Shaping a minibinder for a Streptomyces RICIN domain

How does a small protein grip a surface that offers few large side chains to hold? This site on a RICIN domain-containing protein from Streptomyces is mostly loop, rich in threonine and alanine, with exposed backbone and a few charges. A binder must repay the cost of stripping water from those polar groups. Nothing here is measured in a laboratory: structures and outcomes alike are computed.

The target: MSDTSDADTKTSSDKVVADSKDGTVAGRTLTGLQSGKCLSGGSAGALLTIRTCDGAADQRWDFRPDGTARSLGLCMDLVGASKDNGTAIRVAACTGAAAQQFHLNATEDLVAQYAAKCVDVYDRRSADGTRAVLWPCTGAANQTWTRQ

The starting 93-residue binder: SEEVVKEVLKEIKKDAEEFKEVLKDPESYLVVFIRLKDKDGNIVYVRAEAKSLDEVEKILYEYSEGIESVNIKFKTPDGKVETKMYELKFLSQ

Predicted structure:
């Protein structure tokens, strides 16, 4: 932890580093309002699903100043950079691509800016392994994500 | 249709006390999401903000054609986000 960060300038990087509090895995869970389950990634290429929240590192999401949402150092990513309804969402190496821009807004919609659409639990299902897909923002509980 | 709007409003009014409690805070608002099918068969998604139940009603009448669902999202006084979902398959054919 750097404590000589006071360069007395307007750099914001020292505020971001404040989240490196004790060496714990960065990020928070994203718990679906409808299911009560955690948005889960995995190793590179893994498709996002919901799964019972178990504290695993692949269920922790770190929203970065560069607009990426990261789990295990991998970026939330629209497969094929597609904007189509139903597009699969995965974790992938971070590339800086627009298809890796995601944010959680004030009403807890998880928005893919590139497509102007939301992360949606497929068919409003709640079972472990249910896919998260890209879908128009509906305001429904299966598109509402509480960061914990 | 205006008949569908009346049916949806009837269901929304069952939650009116909760919405009024939220709206006591002048900084608060409801977010109304509408899924509808237009006259060409296209699915359209609408998002609009409302600071009163009268405004909710006005929004619904503005987008009355082809309504399939209405969701109302809001932040409760304790800071939690809630959504009330009014699905037409429960309310009509």

Residues numbered above 100 belong to the target; lower numbers are the binder's unless marked otherwise. The binder presents four strands to the site. Each mutant is compared with the parent sequence, the best design so far.

The F33L/Y45F/V81R mutant is predicted to bind far worse than the parent sequence. In the parent, Phe33 lies against Cys137, Thr138 and Gly139, Tyr45 hydrogen-bonds to Trp135, and Val81 contacts Thr107 and Glu108. The mutant has no reliable modelled placement, so the damage cannot be traced to one substitution.

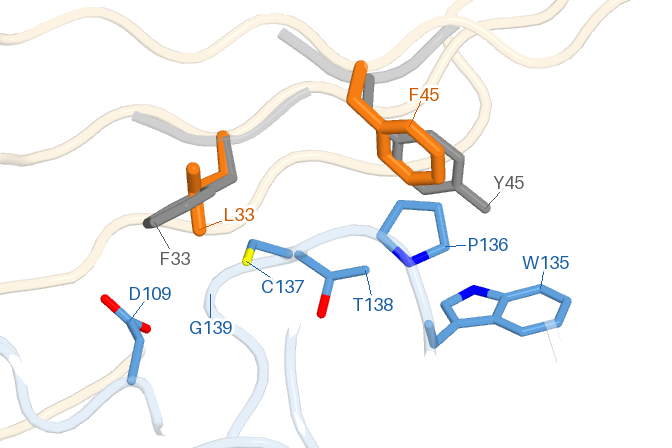
Y45F and F33L overlaid on the parent's pose near target Trp135 and Thr138, with old side chains gray, new ones orange and target residues blue. Here and below, any dashes link polar atoms that lie close in one sampled model; the text follows the consensus of the predictions, so the two can differ.

Next comes K13D/F33Y, and predicted binding improves. Position 13, in the first helix, makes no lasting target contact either way. Tyr33 on strand 1 keeps the ring's packing and adds a hydrogen bond to Asp109, which also gains a salt bridge from Arg47. Better pairing of this carboxylate plausibly explains the gain. Both substitutions are carried forward.

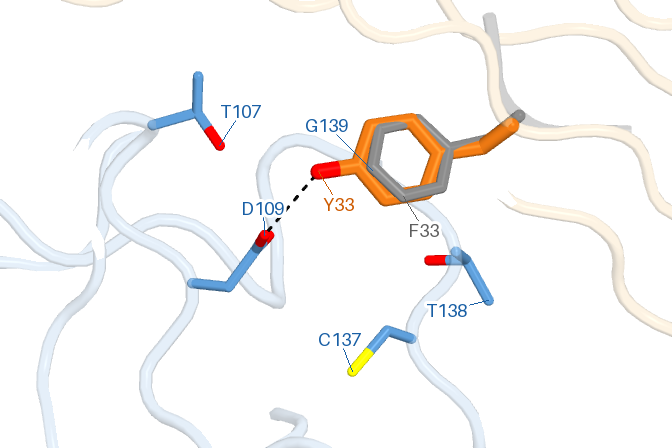
F33Y beside target Asp109, Cys137, Thr138 and Gly139.

Computed binding by T83S/E87Q trails that of the parent sequence. On strand 4, Thr83 loses its hydrogen bond to the Gly139 backbone and its contact with Ala141, while Glu87 gives up a salt bridge to Arg124. Neither replacement engages the target steadily, and new backbone hydrogen bonds elsewhere apparently fail to compensate.

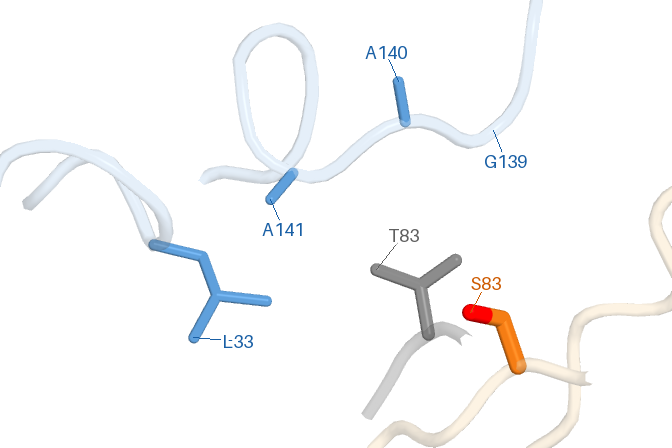
T83S near target Gly139, Ala140 and Ala141.

With K24R/R35I/T83V, predicted affinity rises sharply. Arg24, like the lysine before it, has no steady contact. Ile35 packs against Thr138, which Arg35 did not, and Val83 trades threonine's hydrogen bond for nonpolar contact with Gly139 and Ala140. Tyr29 also engages Thr107 and Glu108, though Tyr45 loses its bond to Trp135. Branched hydrocarbons probably suit this methyl-rich loop, but the credit cannot be divided. All three join the parent sequence.

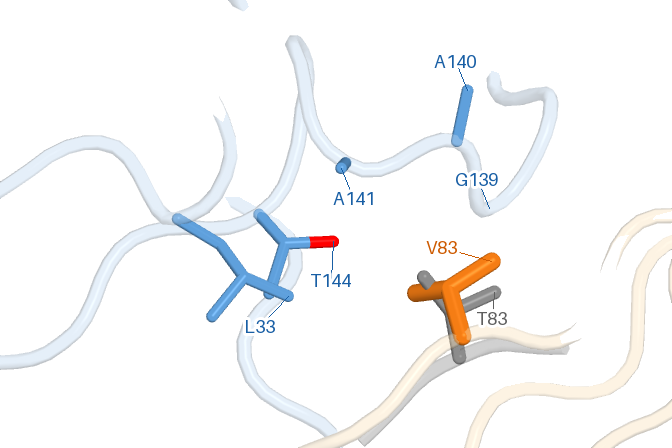
T83V among target Leu33, Gly139, Ala140 and Ala141.

Given Y29F/Y45F/E82D, the binder's hold is expected to loosen. Phe29 on strand 1 still touches Thr107 but cannot hydrogen-bond to its backbone or to Glu108, and Lys73 and Lys75 lose their links to Glu108 too. Phe45 packs as tyrosine did, and position 82 merely grazes the target's Leu33 in both forms. The missing Tyr29 hydroxyl is the likeliest cause.

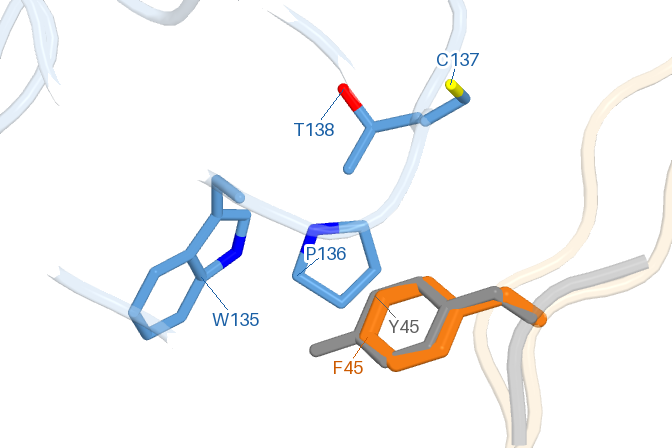
Y45F beside target Trp135, Pro136 and Thr138.

The V31P/K73Q/V83P mutant is predicted to bind much more weakly. Val31 had rested on Thr107 and Val83 on Gly139 and Ala140. Lys73, on strand 3, had paired with Asp109 and hydrogen-bonded to Thr144 and the backbone of Thr107 and Glu108. No dependable complex emerges. Glutamine lacks the charge, and prolines tend to disrupt strands, so either could be responsible.

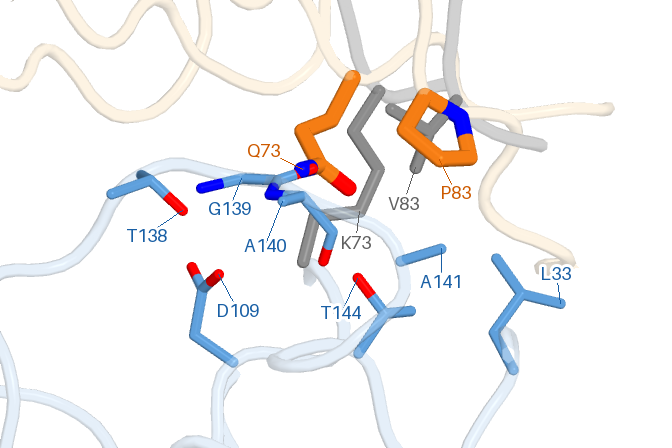
K73Q and V83P overlaid on the parent's pose near target Asp109, Gly139 and Thr144.

The next change is Y29W/K73E, and modelled binding declines steeply, again without a trustworthy placement. Tryptophan removes the hydroxyl serving Thr107 and Glu108. Glutamate puts a negative charge where lysine met Asp109 and backbone oxygens, making repulsion a reasonable suspicion.

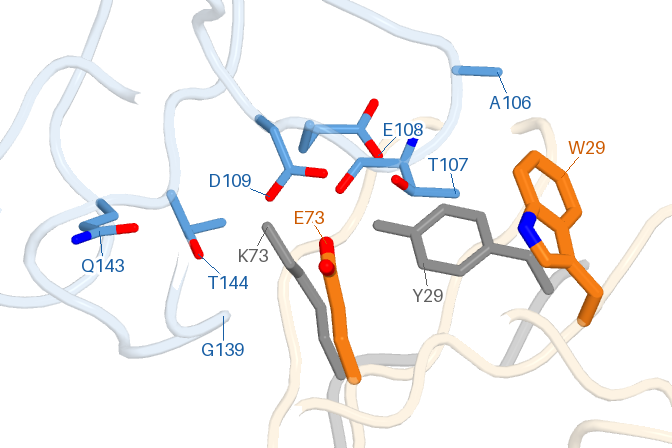
K73E and Y29W overlaid on the parent's pose near target Thr107, Glu108 and Asp109.

Computed binding by E68L/S69E surpasses that of the parent sequence. Neither strand 3 position had a steady contact. Leu68 still has none, but Glu69 forms a salt bridge with Arg124, the probable source of the gain. Asn71 also settles against Gly139 and Ala140, and Val83 reaches the target's Leu33. The pair is carried forward.

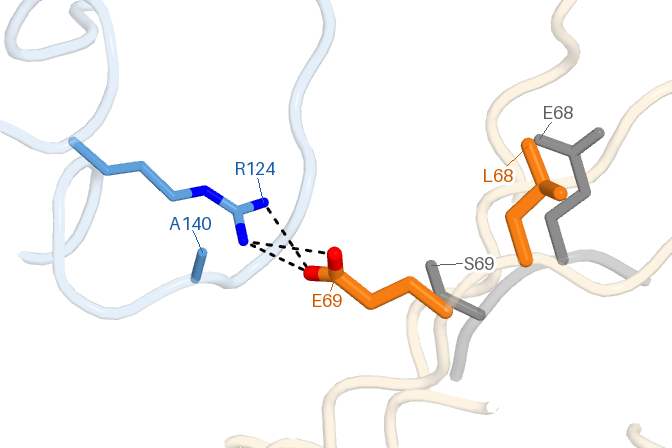
S69E and E68L with target Arg124 and Ala140.

For Y33L/E69Y, predicted affinity falls sharply. Leucine has neither the ring that covered Thr138 and Gly139 nor the hydroxyl that bonded to Asp109, and tyrosine cannot supply a countercharge for Arg124. With no credible pose, the two losses cannot be weighed separately.

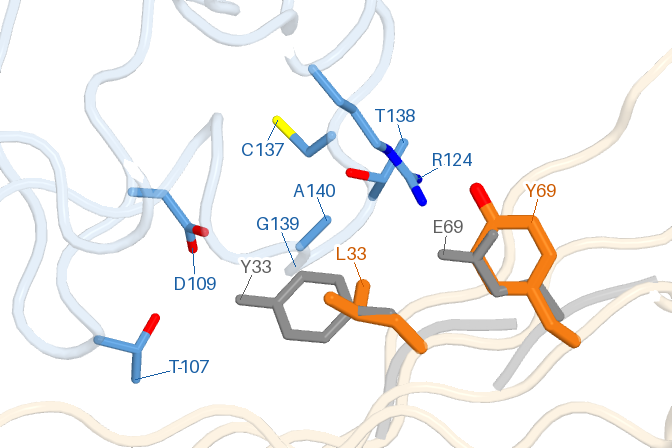
Y33L and E69Y overlaid on the parent's pose near target Asp109, Arg124 and Thr138.

With Y45K/V83E present, the hold is expected to weaken greatly. In the current parent, Tyr45 on strand 2 again bonds to Trp135 and packs on Pro136 and Thr138, while Val83 touches Ala140 and the target's Leu33. The mutant's placement is uncertain, but burying charges against these largely nonpolar patches would presumably be costly.

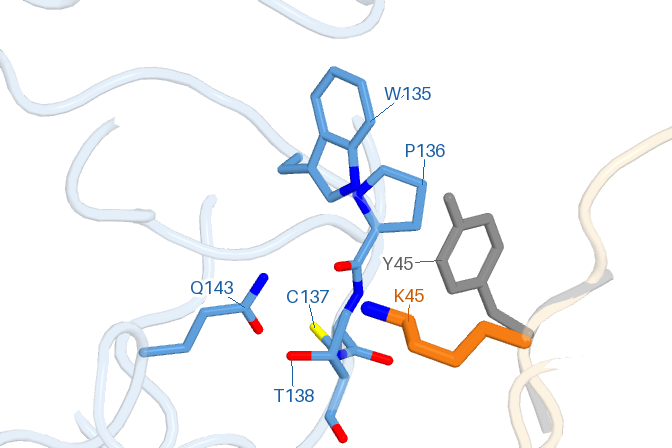
Y45K overlaid on the parent's pose near target Trp135, Pro136 and Thr138.

The Y29W/N71G/V83S mutant binds far worse in the prediction. Trp29 keeps only a contact with Thr107, and Gly71 forfeits asparagine's packing and its hydrogen bond to the Thr138 backbone. Ser83 bonds to the Gly139 backbone but leaves Ala140 and the target's Leu33. The Glu69 and Lys75 salt bridges also vanish, suggesting a widely weakened interface.

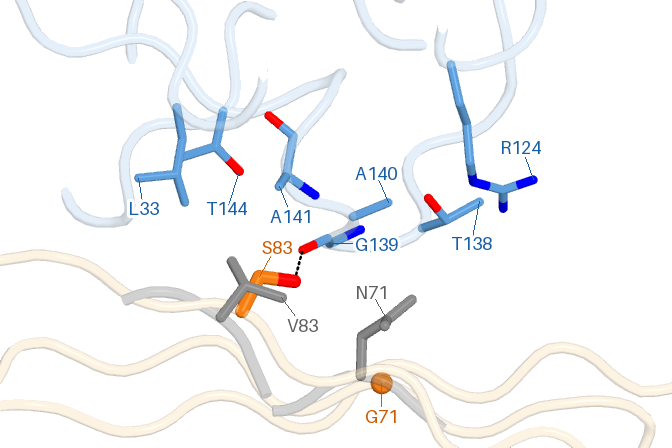
V83S and N71G near target Thr138, Gly139 and Ala141.

Next is Y29H/N71H/E82I, and the computed outcome is a large decline. His71 preserves asparagine's backbone hydrogen bond and packing, and Ile82 gives up only a glancing contact. His29, however, no longer engages the target, and Glu108 loses both lysine partners. This points toward position 29 without isolating it.

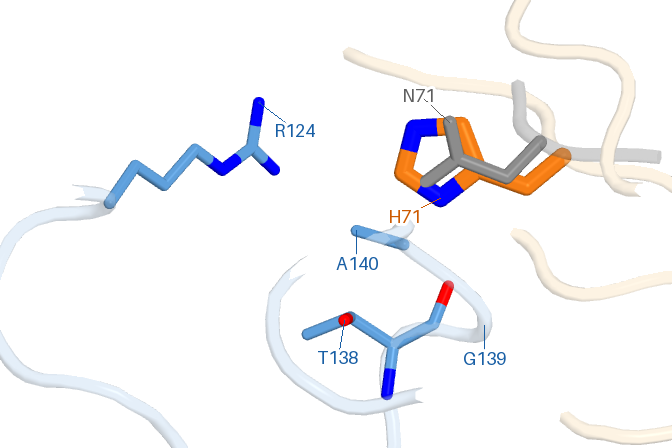
N71H beside target Thr138, Gly139 and Ala140.

Predicted binding by R47Y/V83I falls short of the parent's. On strand 2, Arg47 had hydrogen-bonded to Thr107 and paired with Asp109; Tyr47 does neither. Ile83 retains valine's contacts and adds Ala141, but Tyr29 loses its hydrogen bonds. The extra packing seems insufficient to offset the polar losses.

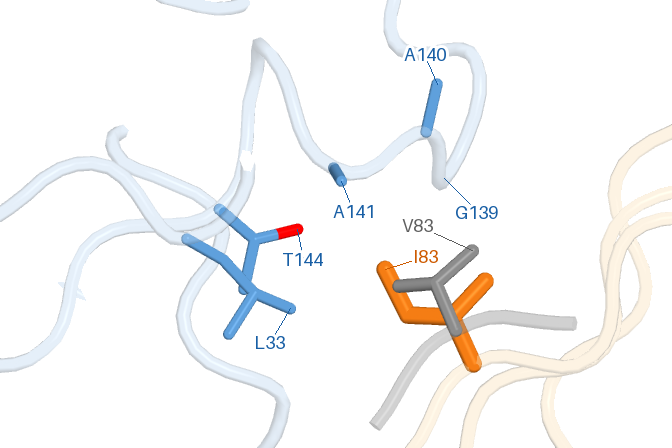
V83I among target Leu33, Ala140 and Ala141.

For Y33F/N71T, modelled affinity goes down. Phe33 still covers Thr138 and Gly139 but cannot bond to Asp109, consistent with the earlier gain on introducing tyrosine. The shorter Thr71 only brushes the loop and loses the Thr138 backbone bond. Ile35 also slips off Thr138, so several losses may contribute.

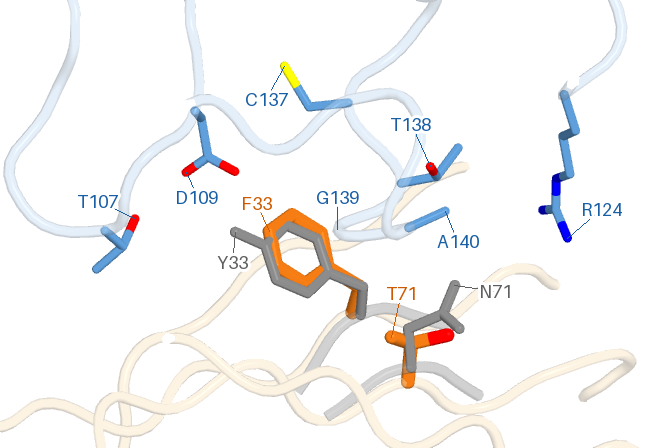
Y33F and N71T near target Asp109, Thr138 and Gly139.

Given Y45W/R47Q/V83N, the grip is expected to loosen. Trp45 keeps only the Pro136 contact, and neutral Gln47 abandons Thr107 and Asp109. Asn83 gains a bond to the Gly139 backbone but leaves the target's Leu33. Tyr29 again loses its hydrogen bonds, hinting that Arg47 helps organize that region.

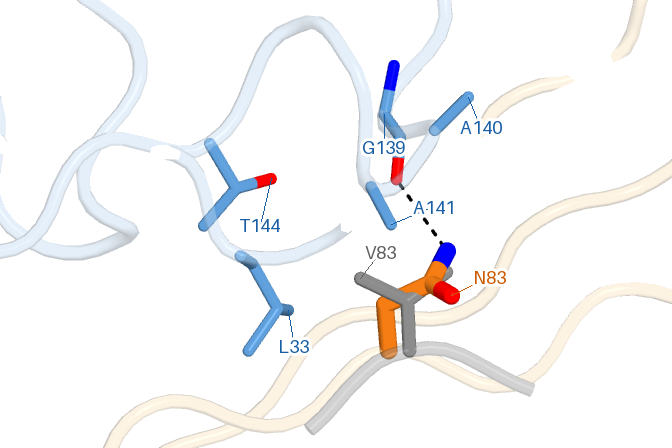
V83N near target Leu33, Gly139, Ala140 and Ala141.

The best design overall carries K13D/K24R/F33Y/R35I/E68L/S69E/T83V. It has a confidently modelled interface and is predicted to bind far better than the start.

Its sequence: SEEVVKEVLKEIDKDAEEFKEVLRDPESYLVVYIILKDKDGNIVYVRAEAKSLDEVEKILYEYSEGILEVNIKFKTPDGKVEVKMYELKFLSQ

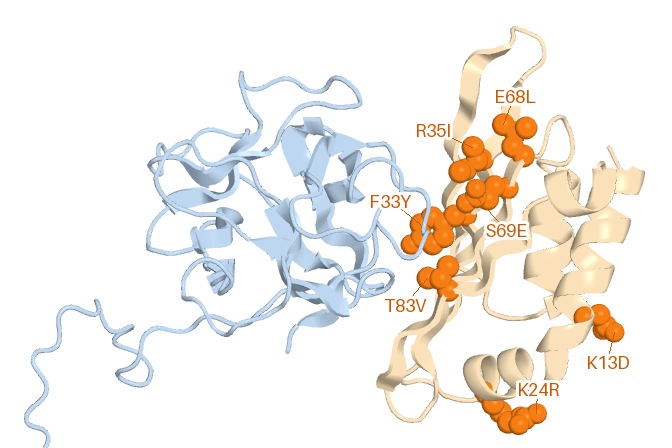
The final complex, with the target pale blue, the binder pale orange and side chains that differ from the start as orange spheres.

The predictions favor a binder that surrounds the target's Thr107, Glu108 and Asp109 with hydrogen-bond donors and positive charge: tyrosines at 29 and 33, arginine at 47, and lysines at 73 and 75. Along the stretch from Trp135 to Ala140, they favor Tyr45, a backbone-bonding side chain such as Asn71, and compact hydrocarbons such as Ile35 and Val83. Glutamate at 69 answers Arg124.

Since substitutions always came in groups, each preference is an inference. With that caution, the predictions argue against removing the hydroxyls at 29 and 33, neutralizing or reversing the charges facing Asp109, shortening Asn71, putting charge at 45 or 83, and introducing proline into the contacting strands.